# Nanobody design against the C-terminal face of ThiS

A histidine sits where the last strand of ThiS gives way to its C-terminal tail, with small hydrophobic side chains on either side and acidic residues nearby. This patch of the sulfur carrier protein ThiS, from Pseudomonadota, was the site for a nanobody (VHH). All structures and binding effects here were model predictions, and experiments might show something different.

Target sequence: MSETLHVQLNGETRRLEPGATITALLEAERLAERRVAVEVNGEIVPRGRHAEHALRDGDKIEIVHALGGG

Starting nanobody: QVQLQESGGGSVQPGGSLTLSCAASGYTSSIVAMGWFRQAPGKENEGVAAILIRYDMITYADSVKGRFTISRDNAKDTVYLRMNSLKPEDTAIYYCASMTRPGYGANAYDYWGQGTQVTVSS

Folding the sequences together gives this model.
């Protein structure tokens, strides 16, 4: 049984440290300070709740950033 | 299964204004975001403005903040780009695009219009 979390991020598997929050995930993806929308398991998590939202093993996470480079 | 049709492009003098329209048709209930991108001659495609419809968010490229406004008519599945204080640097083909699956980066936009030319010159 793994101590790390395995989550789905935009359809791809990612490993996270136990206790990782949405904020920690955004930092790891270099999206800190970016205007993004986040869903966890089909529910939108508002920006003000990112730092307190602990992710769990098996979570399905969608991150949306509208103006990426080409 | 989404079709996008841009309109409203044209030629204006510096300081002028144009409004672009993008009408979506087909399976529009799947659209989570709509946006405007542009490509100037010899340059890479760049994002200009977008509405993340599902998330009620609007964002702009820094180069157009304060000059361009994106808006949406929910009843018509249409987004608009009102462009004020136009500069020669805004000259480009402007593309409407839609995102039907959440993502980030340019590859997240899966349906694209054919483009409309905007030319700003004296």
């Amino acid at each position: 049984m793994s101590e790390t979390l395995h989550v789905q991020l935009n359809g791809e598997t990612r490993r996270l440290e136990p206790g990782a929050t949405i904020t920690a995930l955004l930092e790891a993806e270099r999206l800190a300070e970016r205007r993004v929308a986040v869903e966890v398991n089909g529910e939108i998590v508002p920006r003000g709740r990112h730092a307190e939202h602990a992710l769990r093993d098996g979570d399905k996470i969608e991150i949306v950033h509208a103006l990426g480079g080409g | 299964q989404v079709q996008l049709q841009e309109s409203g492009g044209g030629s204006v003098q510096p300081g002028g204004s144009l409004t672009l329209s993008c009408a979506a048709s087909g399976y529009t209930s799947s659209i989570v975001a709509m946006g405007w991108f542009r490509q100037a001659p010899g340059k890479e495609n760049e994002g200009v403005a977008a509405i993340l419809i599902r998330y009620d968010m609007i964002t702009y490229a820094d180069s157009v903040k304060g000059r361009f406004t994106i808006s949406r008519d929910n009843a018509k599945d249409t987004v608009y780009l009102r462009m004020n204080s136009l500069k020669p640097e805004d000259t480009a083909i402007y593309y409407c695009a839609s995102m039907t699956r959440p993502g980030y980066g340019a590859n997240a936009y899966d349906y694209w219009g054919q483009g409309t030319q905007v030319t700003v010159s004296s």

Residues were numbered sequentially along each chain, without an antibody numbering scheme. In the starting model, the nanobody's CDR2 covered the target from R35 to E39 and reached V64, A66 and L67. CDR3 ran beside target residues E62 to A66, including that histidine, H65, while the binder's Y104 reached across to target E29 and L31. A script chose each replacement and applied it to the best design so far.

## The tail at A66 and L67

The first design carried Y109→V in CDR3. The tyrosine had rested against target A66 and hydrogen-bonded to its backbone. The predicted call for Y109→V was that binding stayed about flat. Valine made no lasting target contact, but the binder's M99 reached A66 and its G105 formed a backbone hydrogen bond with target H65. Binder P102 lost its hydrogen bond to target N10, and Y104 lost its contact with H65. The gains may have offset the losses, and the replacement was not kept.

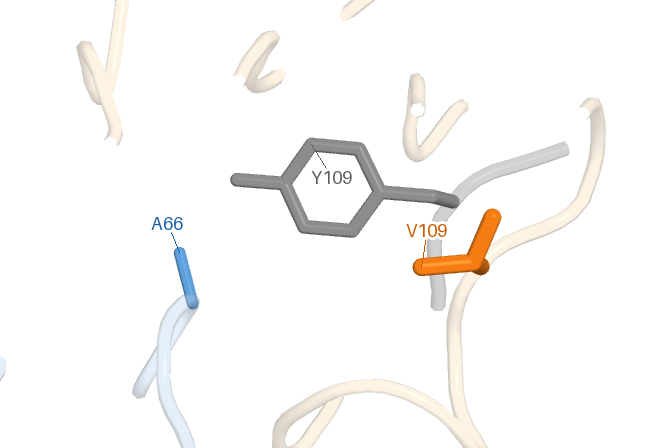
Y109→V beside target A66, with the old side chain in gray, the new one in orange and target residues in blue. Throughout, dashed lines are the polar contacts of just the one model drawn; the discussion ignores those that don't recur across predictions.

T59→I changed a CDR2 threonine that lay against target L67. By the model's reckoning, this variant was a stronger binder than the starting design. Isoleucine kept the L67 contact and also reached target R35. Elsewhere, binder G105 gained the backbone bond with H65 and P102 lost the one to N10. A fully hydrocarbon side chain probably suited a spot between a leucine and an arginine's aliphatic stem better than a hydroxyl did. T59→I was carried forward.

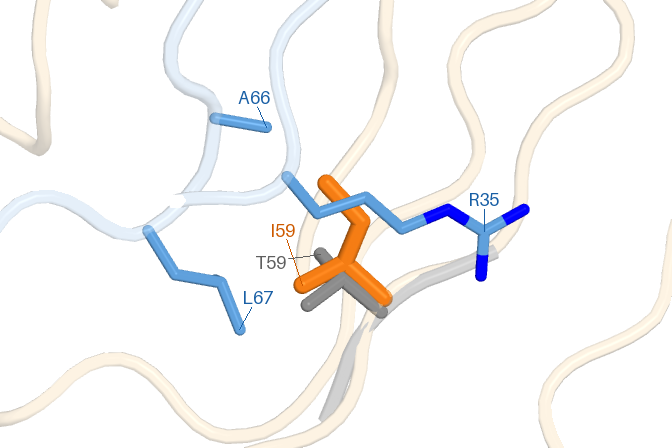
T59→I with target R35, A66 and L67.

## CDR2 across the sheet and tail

Y55→A removed a CDR2 ring that had touched target A37, E39, I44 and V64 and hydrogen-bonded to E39. The variant showed improved predicted binding to the target. Alanine only grazed A37 and I44, but its neighbors engaged more fully: binder L52 reached A37, and binder R54 settled against E39 and hydrogen-bonded to the backbone of target G42. The tyrosine, despite its many contacts, may have held the rest of the loop away from the sheet. Y55→A joined T59→I in the best design so far.

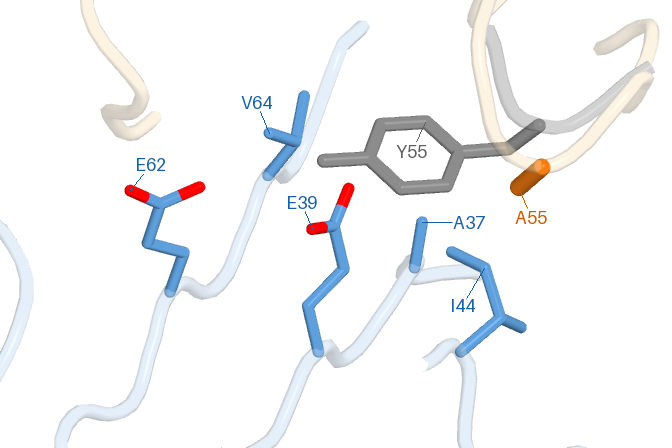
Y55→A with target A37, E39, I44, E62 and V64.

I58→M altered a CDR2 residue whose backbone had bonded to target R35 in the starting model, but which by now had no steady contact. The model's call for I58→M was essentially no change in binding. Methionine merely brushed R35, which suggested that this side chain had little part in the interface. Isoleucine stayed.

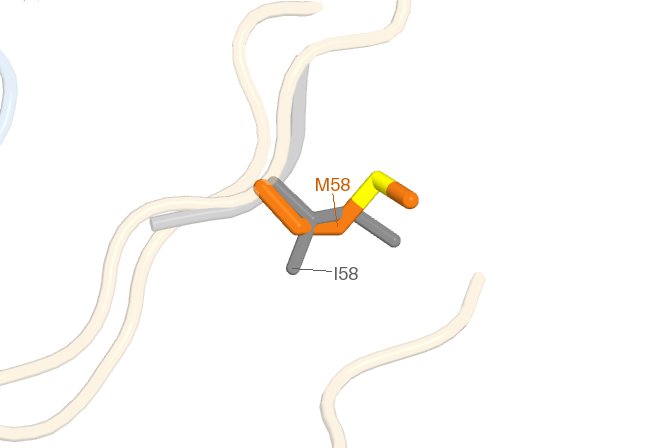
I58→M, with no target residue near enough to be drawn.

A50→G deleted a CDR2 methyl group that sat against target L67. As the model reckoned it, this variant was a much weaker binder than the best design so far. Glycine was left with only glancing contact to target A66 and L67. The methyl probably filled a small space beneath the tail, and glycine may also have loosened the binder's own strand. Alanine was retained.

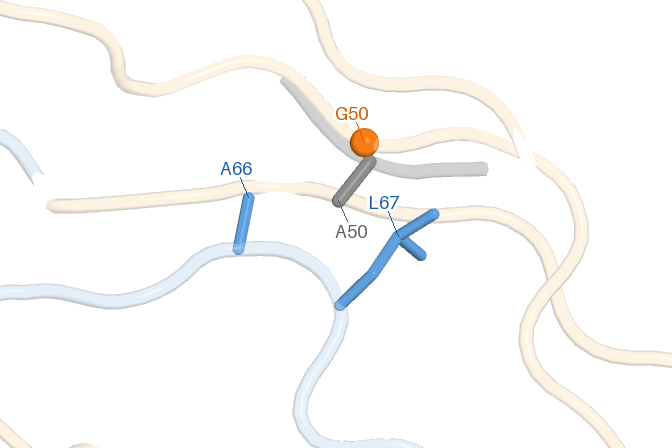
A50→G with target A66 and L67.

R54→K exchanged one positive CDR2 side chain for another. The arginine had lain against target E39, formed a salt bridge with it and hydrogen-bonded to the G42 backbone. The variant showed roughly unchanged binding in the prediction. Lysine preserved all of these interactions and also touched target I44. A long, positively charged side chain seemed to be enough here, whichever group carried the charge. The best design so far kept its arginine.

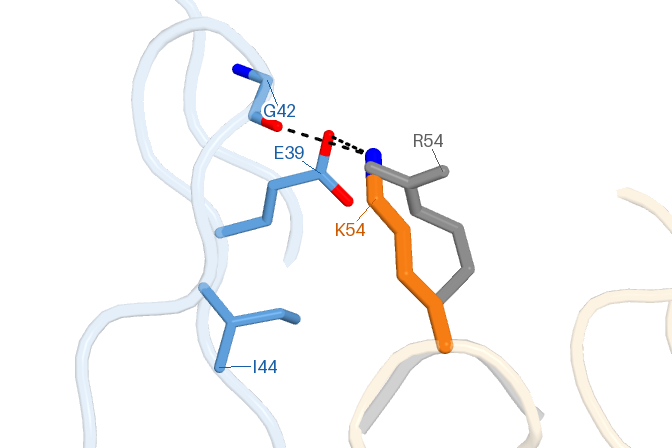
R54→K with target E39, G42 and I44.

## CDR3 along the C-terminal strand

Y109→V came up again, now alongside I59 and A55. As before, the tyrosine had touched target A66 and bonded to its backbone. The predicted call this time was that binding went sharply down. Valine again had no steady contact. Binder M99 reached A66, P102 touched target N10 and G103 gained a backbone bond with target I63, but binder L52 and P102 both lost target V64, and binder M57 lost target A37.

The same replacement had been neutral in the starting design, so its cost depended on the rest of the binder. One possible reason was that the G105 bond to H65, a compensating gain earlier, was already present. The variant was dropped.

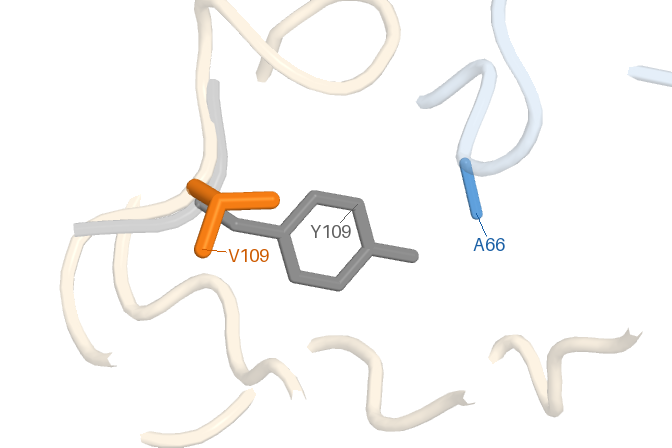
Y109→V beside target A66.

M99→I put a β-branched residue in place of the CDR3 methionine that touched target V64. The model rated this variant a far weaker binder than the best design so far. It could not place the nanobody reliably, so there were no new contacts to interpret. Isoleucine is also hydrophobic, but it may have lacked the reach and flexibility needed here. Methionine stayed.

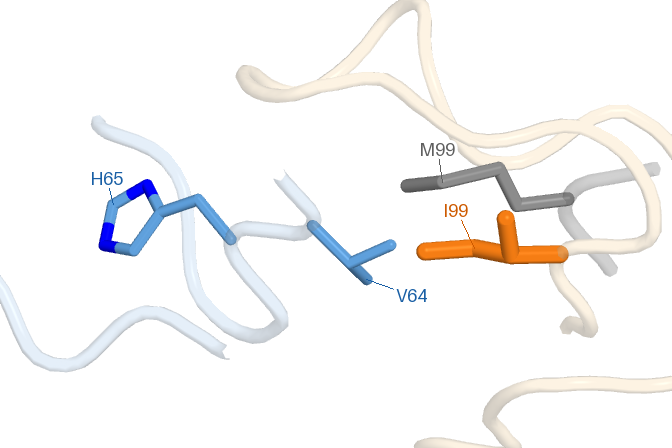
M99→I with target V64 and H65.

Y109→E introduced a negative charge where the tyrosine met target A66 and its backbone. The variant showed greatly reduced predicted binding, and no dependable docking arrangement emerged. Like valine, glutamate lacks the ring and hydroxyl that this version of the binder appeared to rely on, and a charge beside a nonpolar tail could have added to the cost. It was not kept.

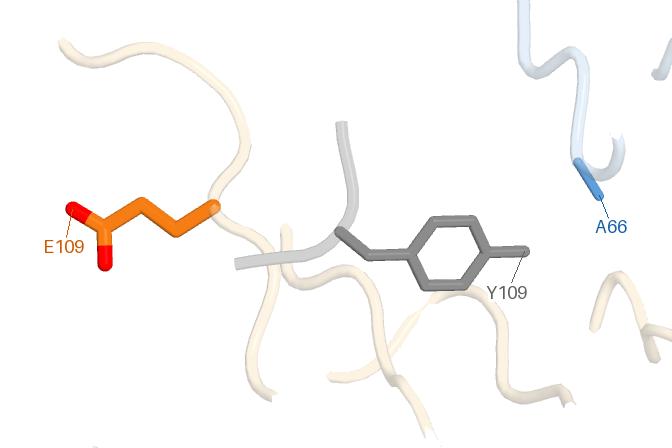
Y109→E laid onto the earlier design's pose, with target A66.

G103→R added a long side chain to a CDR3 glycine whose backbone bonded to that of target H65. The computed call for G103→R was a steep fall in binding. The arginine's backbone kept that bond, but binder G105 lost its own bond to H65, and P102 came away from target V64. A side chain at this position probably disturbed how the loop lay along the target. Glycine was retained.

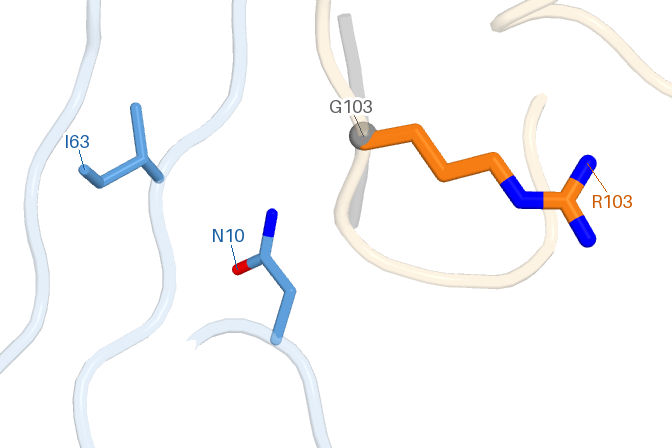
G103→R with target N10 and I63.

G105→L changed the other CDR3 glycine that paired with the H65 backbone. By the model's estimate, this variant bound far more weakly than the best design so far. Its position on the target was too uncertain to read. Leucine may have crowded the tail or prevented a backbone conformation that comes easily to glycine. It was discarded.

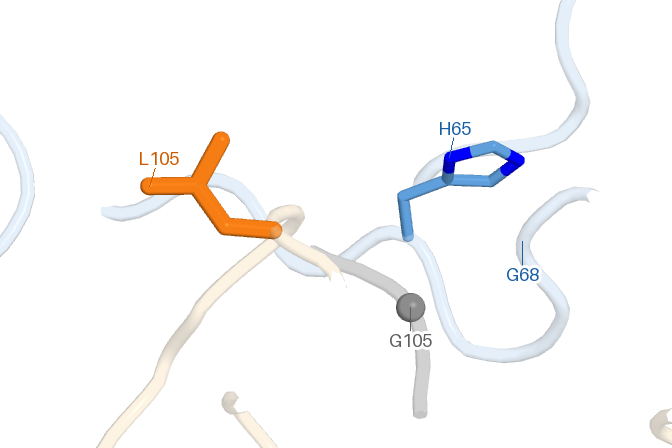
G105→L laid onto the earlier design's pose, with target H65 and G68.

## Around V64 and the edge of the site

L52→I reshaped the CDR2 side chain that sat among target A37, V64 and A66. The variant showed improved binding to the target in the model. Isoleucine touched the same residues, and binder A50 regained contact with A66. With size and hydrophobicity unchanged, the gain probably came from a closer fit, or from a β-branched residue steadying the binder's strand. L52→I was carried forward with T59→I and Y55→A.

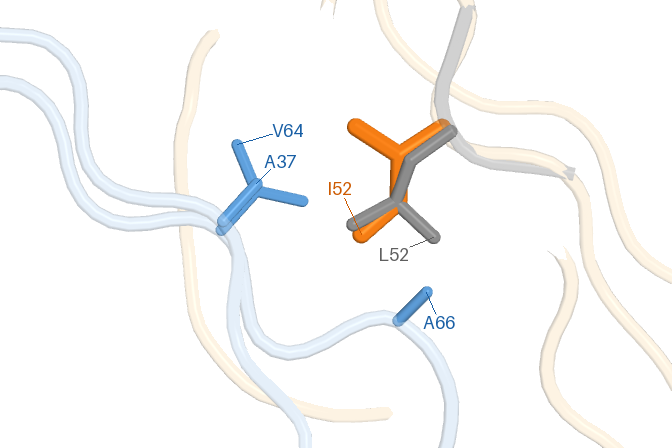
L52→I with target A37, V64 and A66.

G103→A added just a methyl group to the glycine paired with the backbone of target H65. The predicted call for G103→A was that binding went down. Alanine kept the H65 bond and gained a backbone bond with target I63, but binder G105 again lost its bond to H65. That loss was shared with the arginine variant, suggesting that even a small side chain shifted the loop, although the penalty was milder here. Glycine stayed.

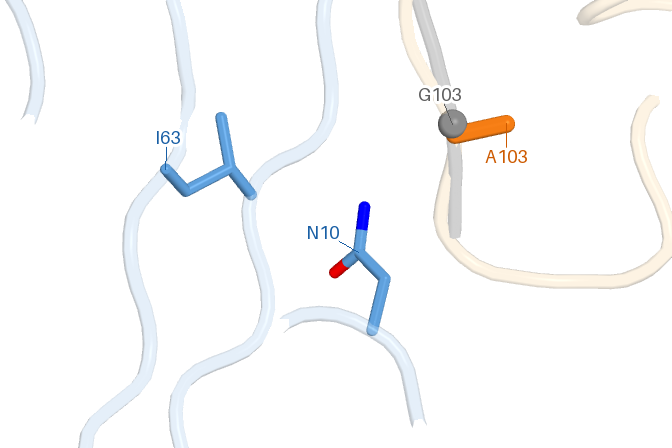
G103→A with target N10 and I63.

P102→E replaced the CDR3 proline that rested on target E62 and V64. In the model's judgment, this variant was a much weaker binder than the best design so far, and no trustworthy complex was obtained. Glutamate would have brought a negative charge close to E62 while removing proline's rigidity and its nonpolar contact with V64. Any of these could have contributed. Proline was kept.

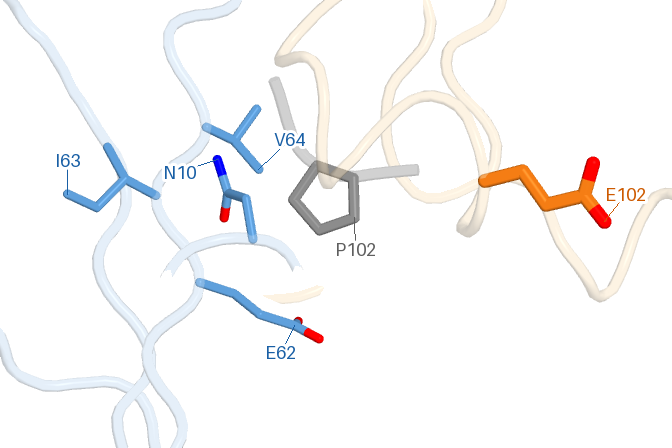
P102→E laid onto the earlier design's pose, with target N10, E62, I63 and V64.

I52→W put a large aromatic ring where isoleucine touched target A37, V64 and A66. The variant showed sharply reduced predicted binding, and the model could not settle on a bound orientation. Since leucine and isoleucine had both fitted, tryptophan was most likely too bulky for the space. Isoleucine remained.

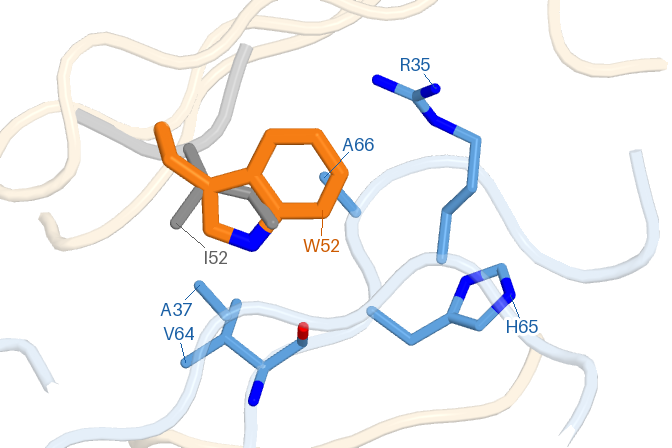
I52→W laid onto the earlier design's pose, with target R35, A37, V64, H65 and A66.

A106→E placed a charge on a CDR3 residue that only skimmed target G68. The model's call for A106→E was that binding stayed about level. Glutamate made no persistent target contact and probably faced solvent, where a charge costs little. The replacement was not adopted.

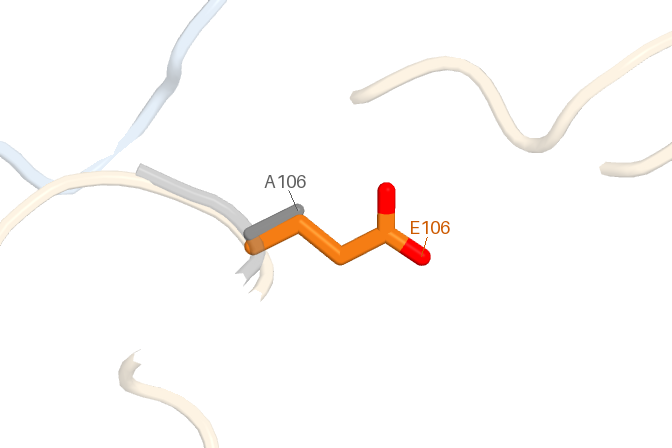
A106→E, with no target residue close enough to be shown.

## What the site favored

The best design overall carried L52→I / Y55→A / T59→I, all in CDR2. It was predicted to bind far better than the starting nanobody, and its interface was modelled with confidence.

Final nanobody: QVQLQESGGGSVQPGGSLTLSCAASGYTSSIVAMGWFRQAPGKENEGVAAIIIRADMIIYADSVKGRFTISRDNAKDTVYLRMNSLKPEDTAIYYCASMTRPGYGANAYDYWGQGTQVTVSS

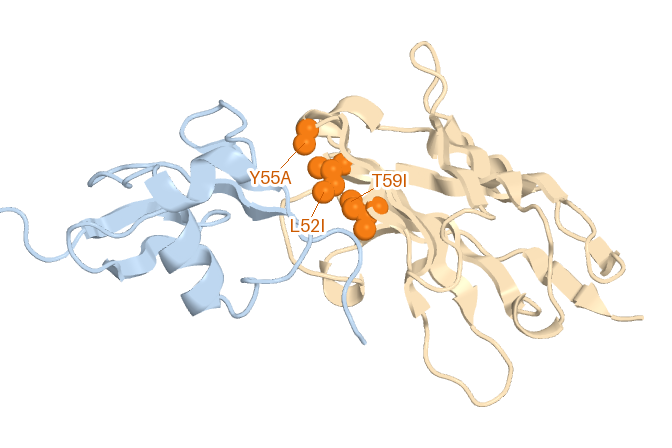
The whole final complex, with the target in pale blue, the binder in pale orange and the side chains that differ from the start as orange spheres.

The predictions favored compact hydrophobic side chains over target A37, V64, A66 and L67: alanine at binder position 50, isoleucine at 52 and 59, and methionine at 99. Binder M57 and framework F37 also covered this surface but were never varied. Near target E39, the model preferred a small residue at binder position 55 and accepted either arginine or lysine at 54.

In CDR3, the predictions favored P102 against target E62 and V64, with glycines at 103 and 105 pairing with the backbone of target H65. Binder Y104, also never varied, bonded to target E29 and touched L31, I63 and H65. Tyrosine at binder position 109 was favored against A66 once CDR2 had changed, while positions 58 and 106 each tolerated the replacement tried.

The predictions argued against tryptophan at binder position 52, glycine at 50, isoleucine at 99, side chains on either pairing glycine, and glutamate at 102 or 109.